# Mutations in a minibinder against the thioesterase YbgC

The target was the acyl-CoA thioester hydrolase YbgC. Its binding site combined exposed β-strands with neighbouring helices and loops, and the binder was a 94-residue miniprotein. All structures and binding outcomes here were computed, and none was measured.

Target sequence: MREAPARPAVHSLPVRVYYEDTDAGGVLYHASHVRFFERGRTEFLRSAGILQSELNAAPAAERVLFVVRRMTIDYLKPAFLDDLLSVETVVREITGTRVSMGQTLLRGDMPLATAEVLVVAIGADLRPVRVPDAIAARLSAPQHGQD

Starting binder: GDDDVFFRVTVELEFSAKEGRFVLTEFEVQVFAPGDDTVESTKMKRNGNTVIVTVRFSSGRVLRMRFDIEVEEDANGDYMIDIEVRPASPDDDQ

A model of the two together, with the target as the first chain:
Amino acid sequence: MREAPARPAVHSLPVRVYYEDTDAGGVLYHASHVRFFERGRTEFLRSAGILQSELNAAPAAERVLFVVRRMTIDYLKPAFLDDLLSVETVVREITGTRVSMGQTLLRGDMPLATAEVLVVAIGADLRPVRVPDAIAARLSAPQHGQD
Amino acid sequence: GDDDVFFRVTVELEFSAKEGRFVLTEFEVQVFAPGDDTVESTKMKRNGNTVIVTVRFSSGRVLRMRFDIEVEEDANGDYMIDIEVRPASPDDDQ
Repeated sequence: MREAPARPAVHSLPVRVYYEDTDAGGVLYHASHVRFFERGRTEFLRSAGILQSELNAAPAAERVLFVVRRMTIDYLKPAFLDDLLSVETVVREITGTRVSMGQTLLRGDMPLATAEVLVVAIGADLRPVRVPDAIAARLSAPQHGQD
Repeated sequence: GDDDVFFRVTVELEFSAKEGRFVLTEFEVQVFAPGDDTVESTKMKRNGNTVIVTVRFSSGRVLRMRFDIEVEEDANGDYMIDIEVRPASPDDDQ
């Protein structure tokens, strides 16, 4: 019996809404969505073998940093204290110096917010550089999912 | 219901040689209401990285929101955007 091929998976990060994330009424602050999305991107990179601390510590000639150039967030439904949410992250496209990512904040199957994030690779001189081929290959690999 | 209103926030950053860092260069908000209610007007008042948005709907409903946008360098050296949203108050018109 052959096992089915590994299906492409969307990277998913569980996030619990804590009291510090909410207003006095227990409703998630809108700023918390951005922080949750950032954590999702960081863990997506980690799952692909990309450690941002190592990229940042590289010698200047080899250093590559990623900057969010543009972020578009749709706030759809509120979240509440003690909700268990998930942040899903996918890479949409990698072209030249740019990485386009899509993210969704979910409660179960219900999307609460979405983000479209344009990230630009920059060198030590803070100018755009081409996304290194090794990084682009890791970001495009189908095994980024947690399952 | 009142929680059927959703909004889209778009921000852009550019490198500022004067400040030696990435700074906020564009901020937009679009507000949508489902059903028979429609947006009649949107008024934005921006002061630096604070934006007050007032939306009037065809139903007569008024929604006022305050956005505070911060651009921070995280511990990894990547730039991140922090967007805080709350109901606007009369003092926010100053």

In the starting model, the binder's first strand paired with the target's backbone from Arg69 to Tyr75, while its sixth strand lay against the target helix bearing His30, Val34 and Arg35. Each candidate was made from, and compared with, the best design so far, called the template.

## Arg8 to Trp

Binder Arg8, in the first strand, rested against target Thr72 and formed a salt bridge with target Asp74. With Trp in its place, contact with the target was predicted to weaken, and the template was kept. The candidate could not be placed reliably, so loss of the charge pair was only a plausible cause.

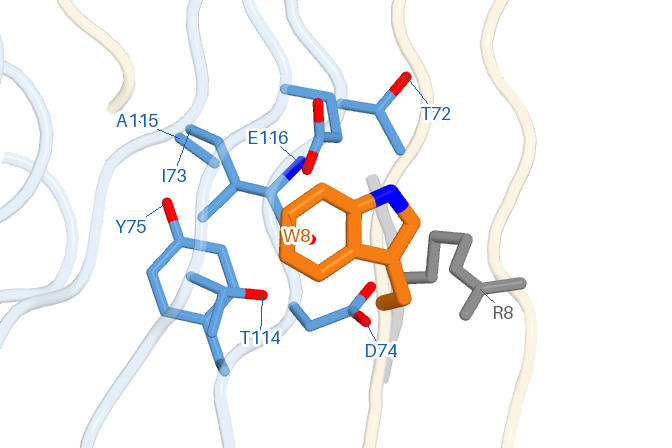
Arg8 to Trp, overlaid on the template's pose near target Thr72 and Asp74, with the old side chain gray, the new one orange and target residues blue. In every panel, a dashed line is a polar contact in that particular model; the description keeps to bonds found in a majority of the models.

## Arg8 to Thr, Thr10 to Asn and Gly77 to Tyr

Alongside Arg8, binder Thr10 touched target Arg70 and hydrogen-bonded to Thr72, while binder Gly77, in the sixth strand, grazed target Leu65. After all three mutations, the complex was expected to form less readily, and none was retained. The model again gave no trustworthy arrangement. Removing Arg8 may have mattered, but its share could not be separated.

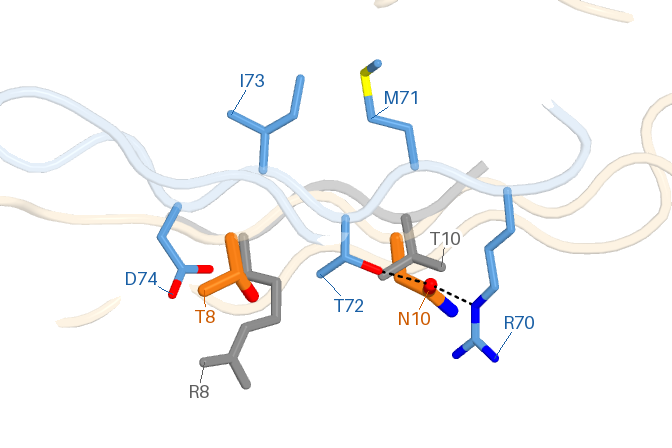
Thr10 to Asn and Arg8 to Thr, beside target Arg70, Thr72 and Asp74.

## Asp78 to Tyr

Binder Asp78, in the sixth strand, made only glancing contact with target Leu65. In the model, Tyr appeared to improve binding greatly, and this candidate became the template. Tyr78 settled against target Gln52, and the backbone of binder Asn76 gained a hydrogen bond to target Asn56. A neutral residue probably suited this patch better than a carboxylate, which is costly to withdraw from water.

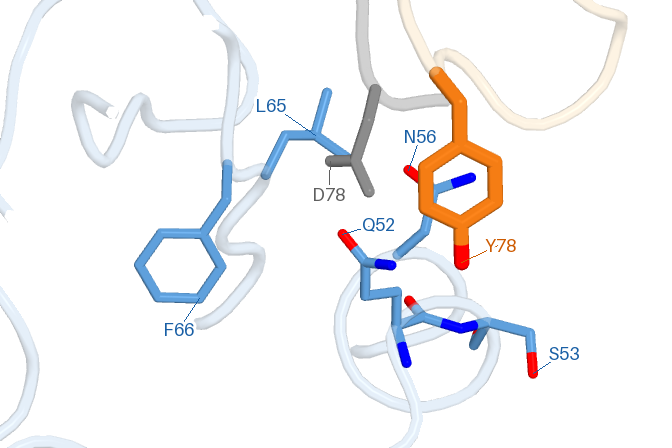
Asp78 to Tyr, among target Gln52, Asn56 and Leu65.

## Phe6 to Ala

Binder Phe6, early in the first strand, leaned on target Leu76. Predicted binding after mutation to Ala was better than that of the template, and Ala6 was carried forward. It still touched Leu76, suggesting that the ring was unnecessary, though the contacts did not explain the gain.

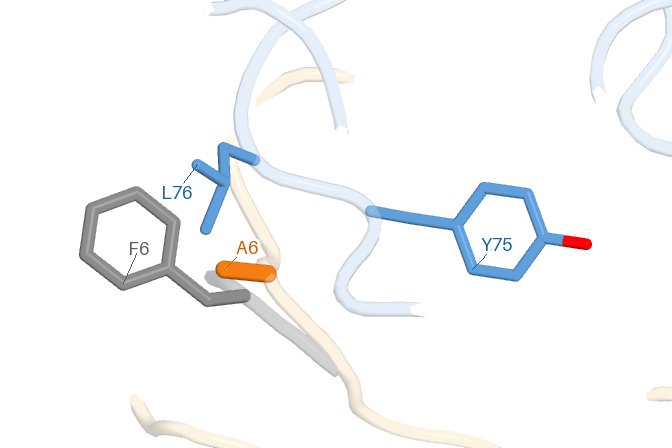
Phe6 to Ala, next to target Tyr75 and Leu76.

## Asp3 to His

Binder Asp3, in the N-terminal loop, just reached target Pro78. With His there, binding was predicted to be comparable, so the template stood. His3 lay against target Val27, a peripheral contact that apparently added little alone.

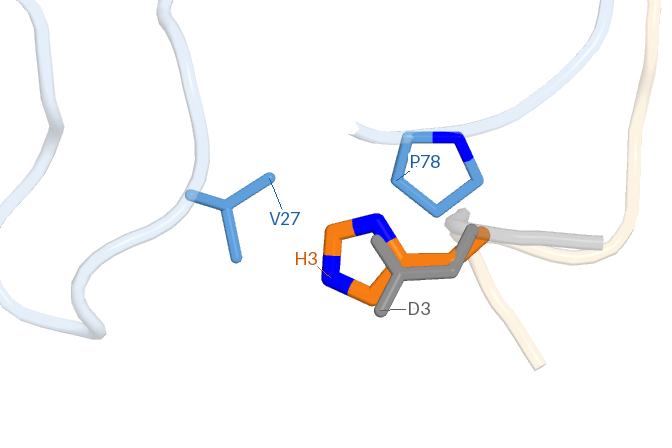
Asp3 to His, with target Val27 and Pro78.

## Asn76 to Tyr

Binder Asn76 sat in a loop, in light contact with target Asn56. Mutation to Tyr moved predicted binding in neither direction and was not kept. The ring skimmed target Arg63, Leu65 and Leu126. Binder Asp3 gained packing against target Pro78 while binder Tyr79 lost it against Leu126, so small changes may have cancelled.

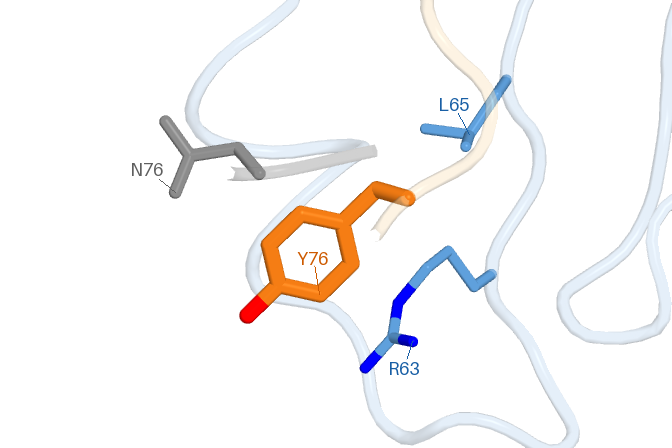
Asn76 to Tyr near target Arg63 and Leu65, with the template overlaid on the candidate's pose.

## Phe7 to Val and Asp82 to Leu

Binder Phe7, in the first strand, nestled against target His30 and Tyr75, and binder Asp82, in the sixth, formed a salt bridge with target Arg35. When both mutations were applied, modelled binding weakened sharply, and the pair was dropped. Val7 kept the backbone hydrogen bond to Tyr75 but lost the packing against both rings. Leu82 touched Arg35 without pairing with its charge, and binder Tyr79 left target Leu126. Either mutation could have caused the decline.

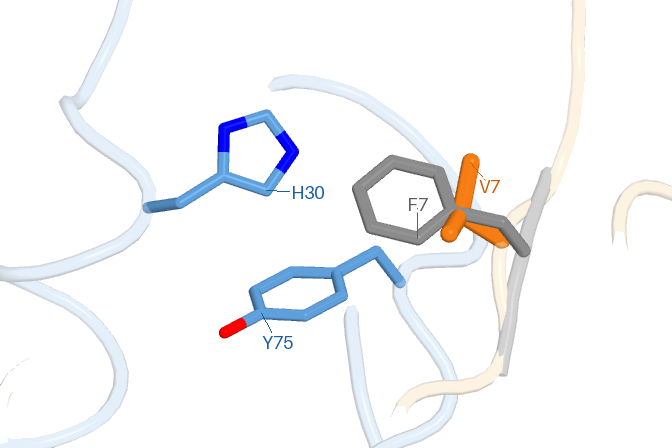
Phe7 to Val, beside target His30 and Tyr75.

## Leu13 to Thr

Binder Leu13, in the first strand, held target Arg69 through backbone hydrogen bonds. With Thr, the complex was predicted to form as readily, and Leu stayed. Thr13 preserved those bonds and added one to the backbone of target Val68, suggesting that the main chain did most of the work here.

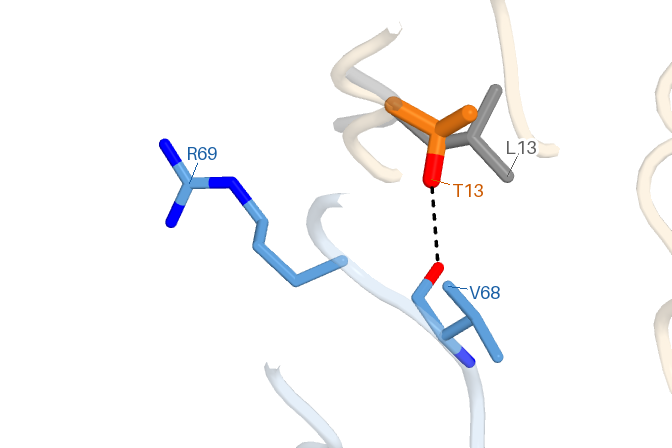
Leu13 to Thr, alongside target Val68 and Arg69.

## Tyr78 to Phe

In the current template, binder Tyr78 contacted target Asn56 and Leu65 and hydrogen-bonded to the backbone of Gln52. Phe appeared to have no effect on computed binding and was not adopted. Its ring met Gln52 and Leu65, while binder Tyr79 lost contact with target Leu126. The hydroxyl therefore seemed dispensable.

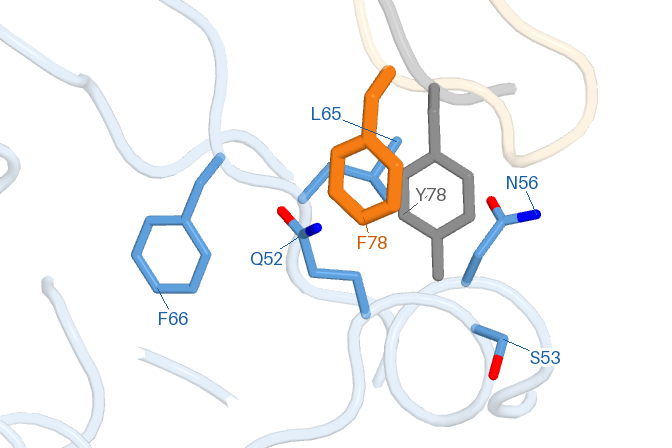
Tyr78 to Phe, among target Gln52, Asn56 and Leu65.

## Thr10 to Val, Thr38 to Asn and Met44 to Val

Binder Thr10 hydrogen-bonded to target Thr72, whereas binder Thr38, in a loop, and Met44, in the third strand, had no lasting contact with the target. Predicted binding after these mutations was far worse than that of the template, which was retained.

Val10 touched target Arg70 and Thr72 without the hydrogen bond, and the other two positions stayed off the interface. Binder Val11 gained contact with target Met71, and binder Tyr79 lost target Leu126. The missing bond or a disturbed binder fold could have been responsible.

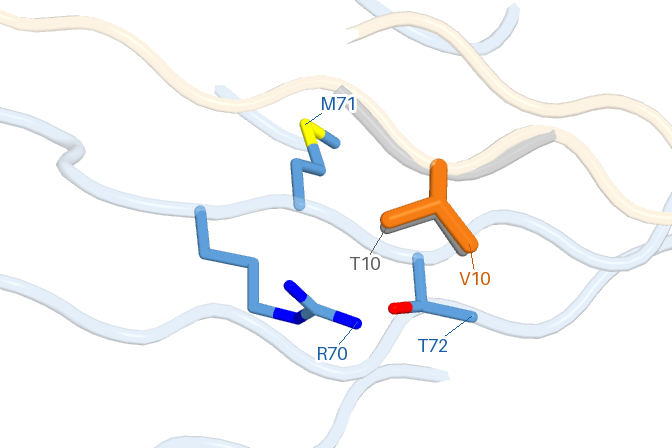
Thr10 to Val, opposite target Arg70, Met71 and Thr72.

## Val9 to Asn

Binder Val9, in the first strand, paired with the backbone of target Ile73 and pressed against Tyr75. With Asn, binding was expected to be much poorer, and Val remained. No dependable pose emerged. Asn is polar and a poor strand former, so it may have upset both packing and pairing.

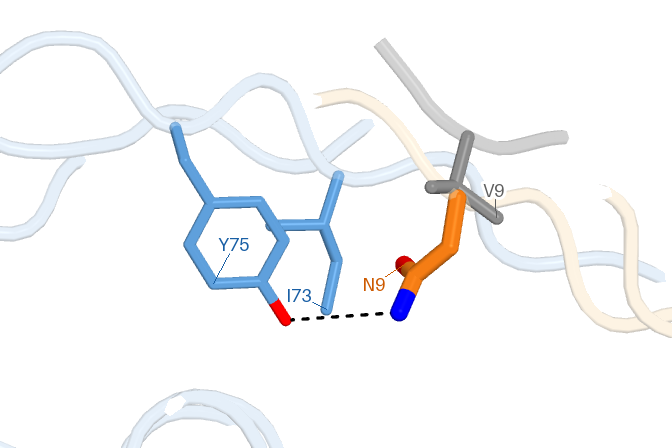
Val9 to Asn, near target Ile73 and Tyr75.

## Asp3 to His, Tyr78 to Asn and Met80 to Asn

Binder Asp3 brushed target Pro78, binder Tyr78 met target Gln52, Asn56 and Leu65, and binder Met80, also in the sixth strand, had no consistent partner. Together the mutations moved predicted binding upward, and all three entered the template.

His3 touched target Val27 and Pro78, Asn78 hydrogen-bonded to the backbone of target Phe66, and Asn80 grazed target Glu38, Arg41 and Val68. Binder Tyr79 lost target Leu126 but gained backbone pairing with Phe66 and Val68, and binder Glu12 gained a salt bridge to target Arg69. The added strand pairing was a plausible source of the gain, although no single mutation could be credited.

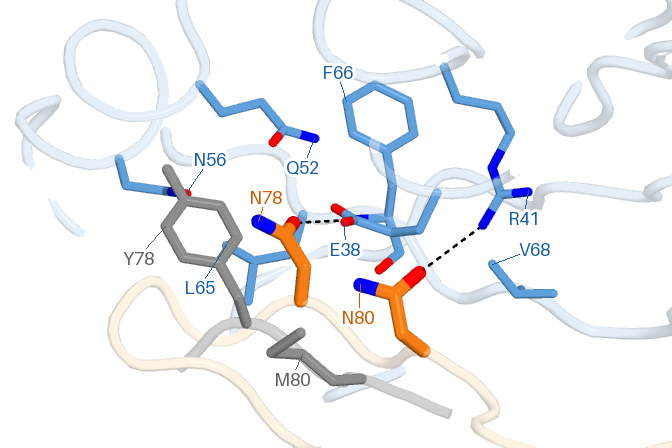
Tyr78 to Asn and Met80 to Asn, with target Glu38, Arg41, Phe66 and Val68.

## Asp2 to Ile and Phe22 to Trp

Binder Asp2, in the N-terminal loop, made no stable contact, while binder Phe22, in the second strand, lay on target Val67 and Ile122. When both mutations were applied, binding was predicted to strengthen, and both were carried forward.

Ile2 reached target His30. Trp22 kept the old contacts, extended to target Arg69 and Pro128, and hydrogen-bonded to the backbone of Leu126. Binder His3 traded target Pro78 for a hydrogen bond to Asp23, and binder Asn78 added contacts with target Asn56 and Leu65. Either new side chain may have helped by burying more surface.

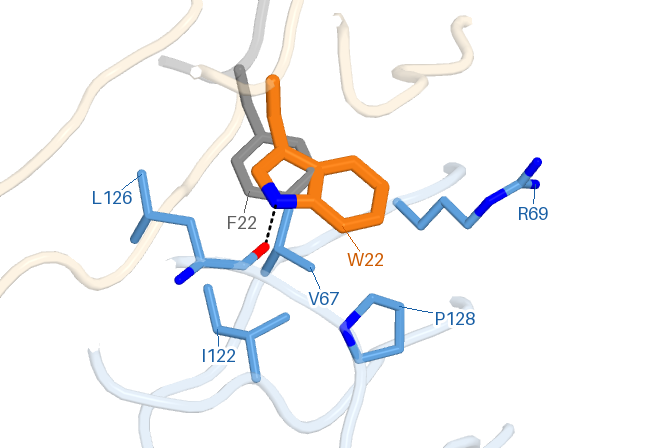
Phe22 to Trp, among target Val67, Arg69, Ile122, Leu126 and Pro128.

## Thr10 to Val, Trp22 to Phe and Asn78 to Asp

Binder Thr10, Trp22 and Asn78 hydrogen-bonded to target Thr72, Leu126, and both Asn56 and Phe66, respectively. After these mutations, the complex was predicted to form less readily, and the template stood. Val10 and Phe22 lost their hydrogen bonds, and the smaller ring reached only target Val67 and Ile122. Asp78 kept the Phe66 bond and exchanged Asn56 for target Gln52. The lost bonds, reduced packing and restored charge could each have contributed.

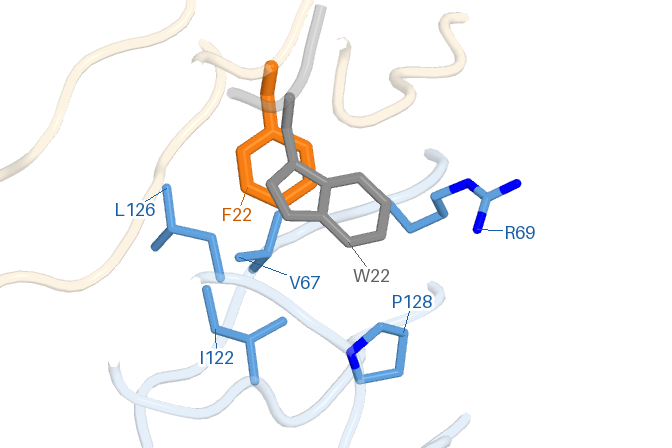
Trp22 to Phe, with target Val67, Ile122 and Leu126.

## Leu13 to Val

Binder Leu13 still paired with target Arg69 through its backbone. With Val, computed binding was comparable, and the mutation was set aside. Val13 added contact with Arg69, but binder Trp22 lost its hold on target Ile122 and Leu126, and the binder's own Asp74 approached the like-charged target Glu38. Gains and losses may have balanced.

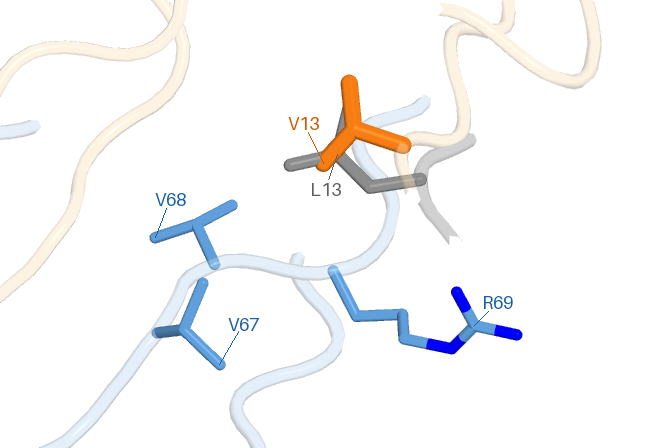
Leu13 to Val, alongside target Val67, Val68 and Arg69.

## Asn80 to Asp

Binder Asn80 hydrogen-bonded to target Arg41. Mutation to Asp left predicted binding level, so Asn stayed. Asp80 formed a salt bridge with Arg41 but sat close to target Glu38, whose repulsion probably offset the attraction.

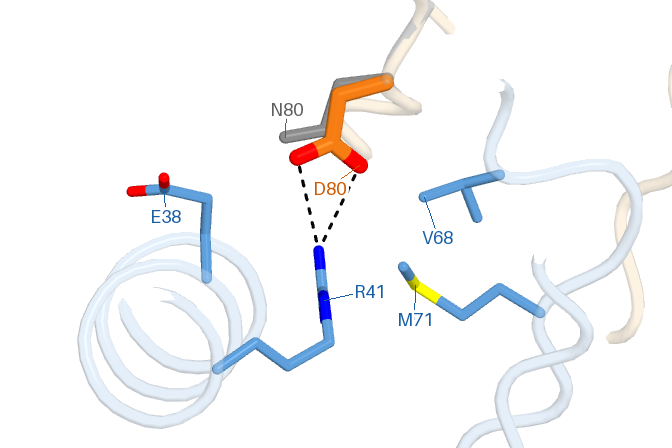
Asn80 to Asp, near target Glu38 and Arg41.

## The best design and what the predictions favored

The best design carried Ile2, His3, Ala6, Trp22, Asn78 and Asn80. It was predicted to bind far better than the starting binder, with a confidently modelled interface.

Final binder: GIHDVAFRVTVELEFSAKEGRWVLTEFEVQVFAPGDDTVESTKMKRNGNTVIVTVRFSSGRVLRMRFDIEVEEDANGNYNIDIEVRPASPDDDQ

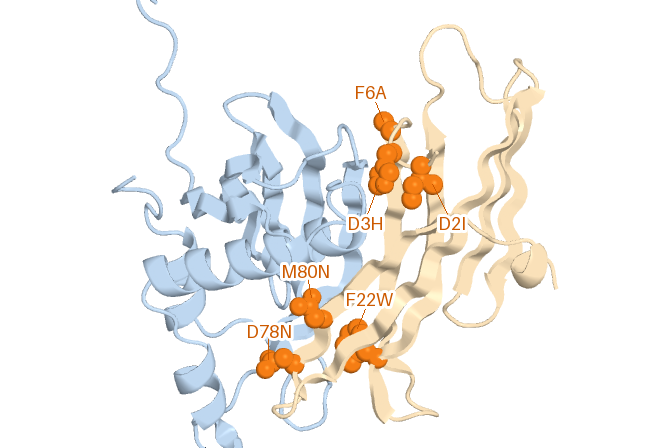
The final complex, with the target pale blue, the binder pale orange and side chains that differ from the start as orange spheres.

The predictions favored a binder that paired backbones with the target in two places: positions 7, 9, 11 and 13 along target Tyr75 to Arg69, and position 79 with target Phe66 and Val68. In the first strand, the preferred designs had an aromatic ring at 7, a nonpolar strand former at 9, and Arg8, Thr10 and Glu12 to complement target Asp74, Thr72 and the Arg69–Arg70 pair. Ala was preferred to Phe at 6, while 13 accepted Leu, Thr or Val.

Elsewhere on the binder, the predictions favored an uncharged residue at 78 and, as a pair, Trp22 on the target's Val67 and Ile122 patch with nonpolar Ile2 by target His30. A negative charge at binder position 80 brought no predicted benefit. The clearest things to avoid were Asp at 78, Asn at 9 and Trp at 8. Candidates that replaced Phe7, Thr10 or Asp82 also fared worse in the model, though those mutations were only tested in combinations.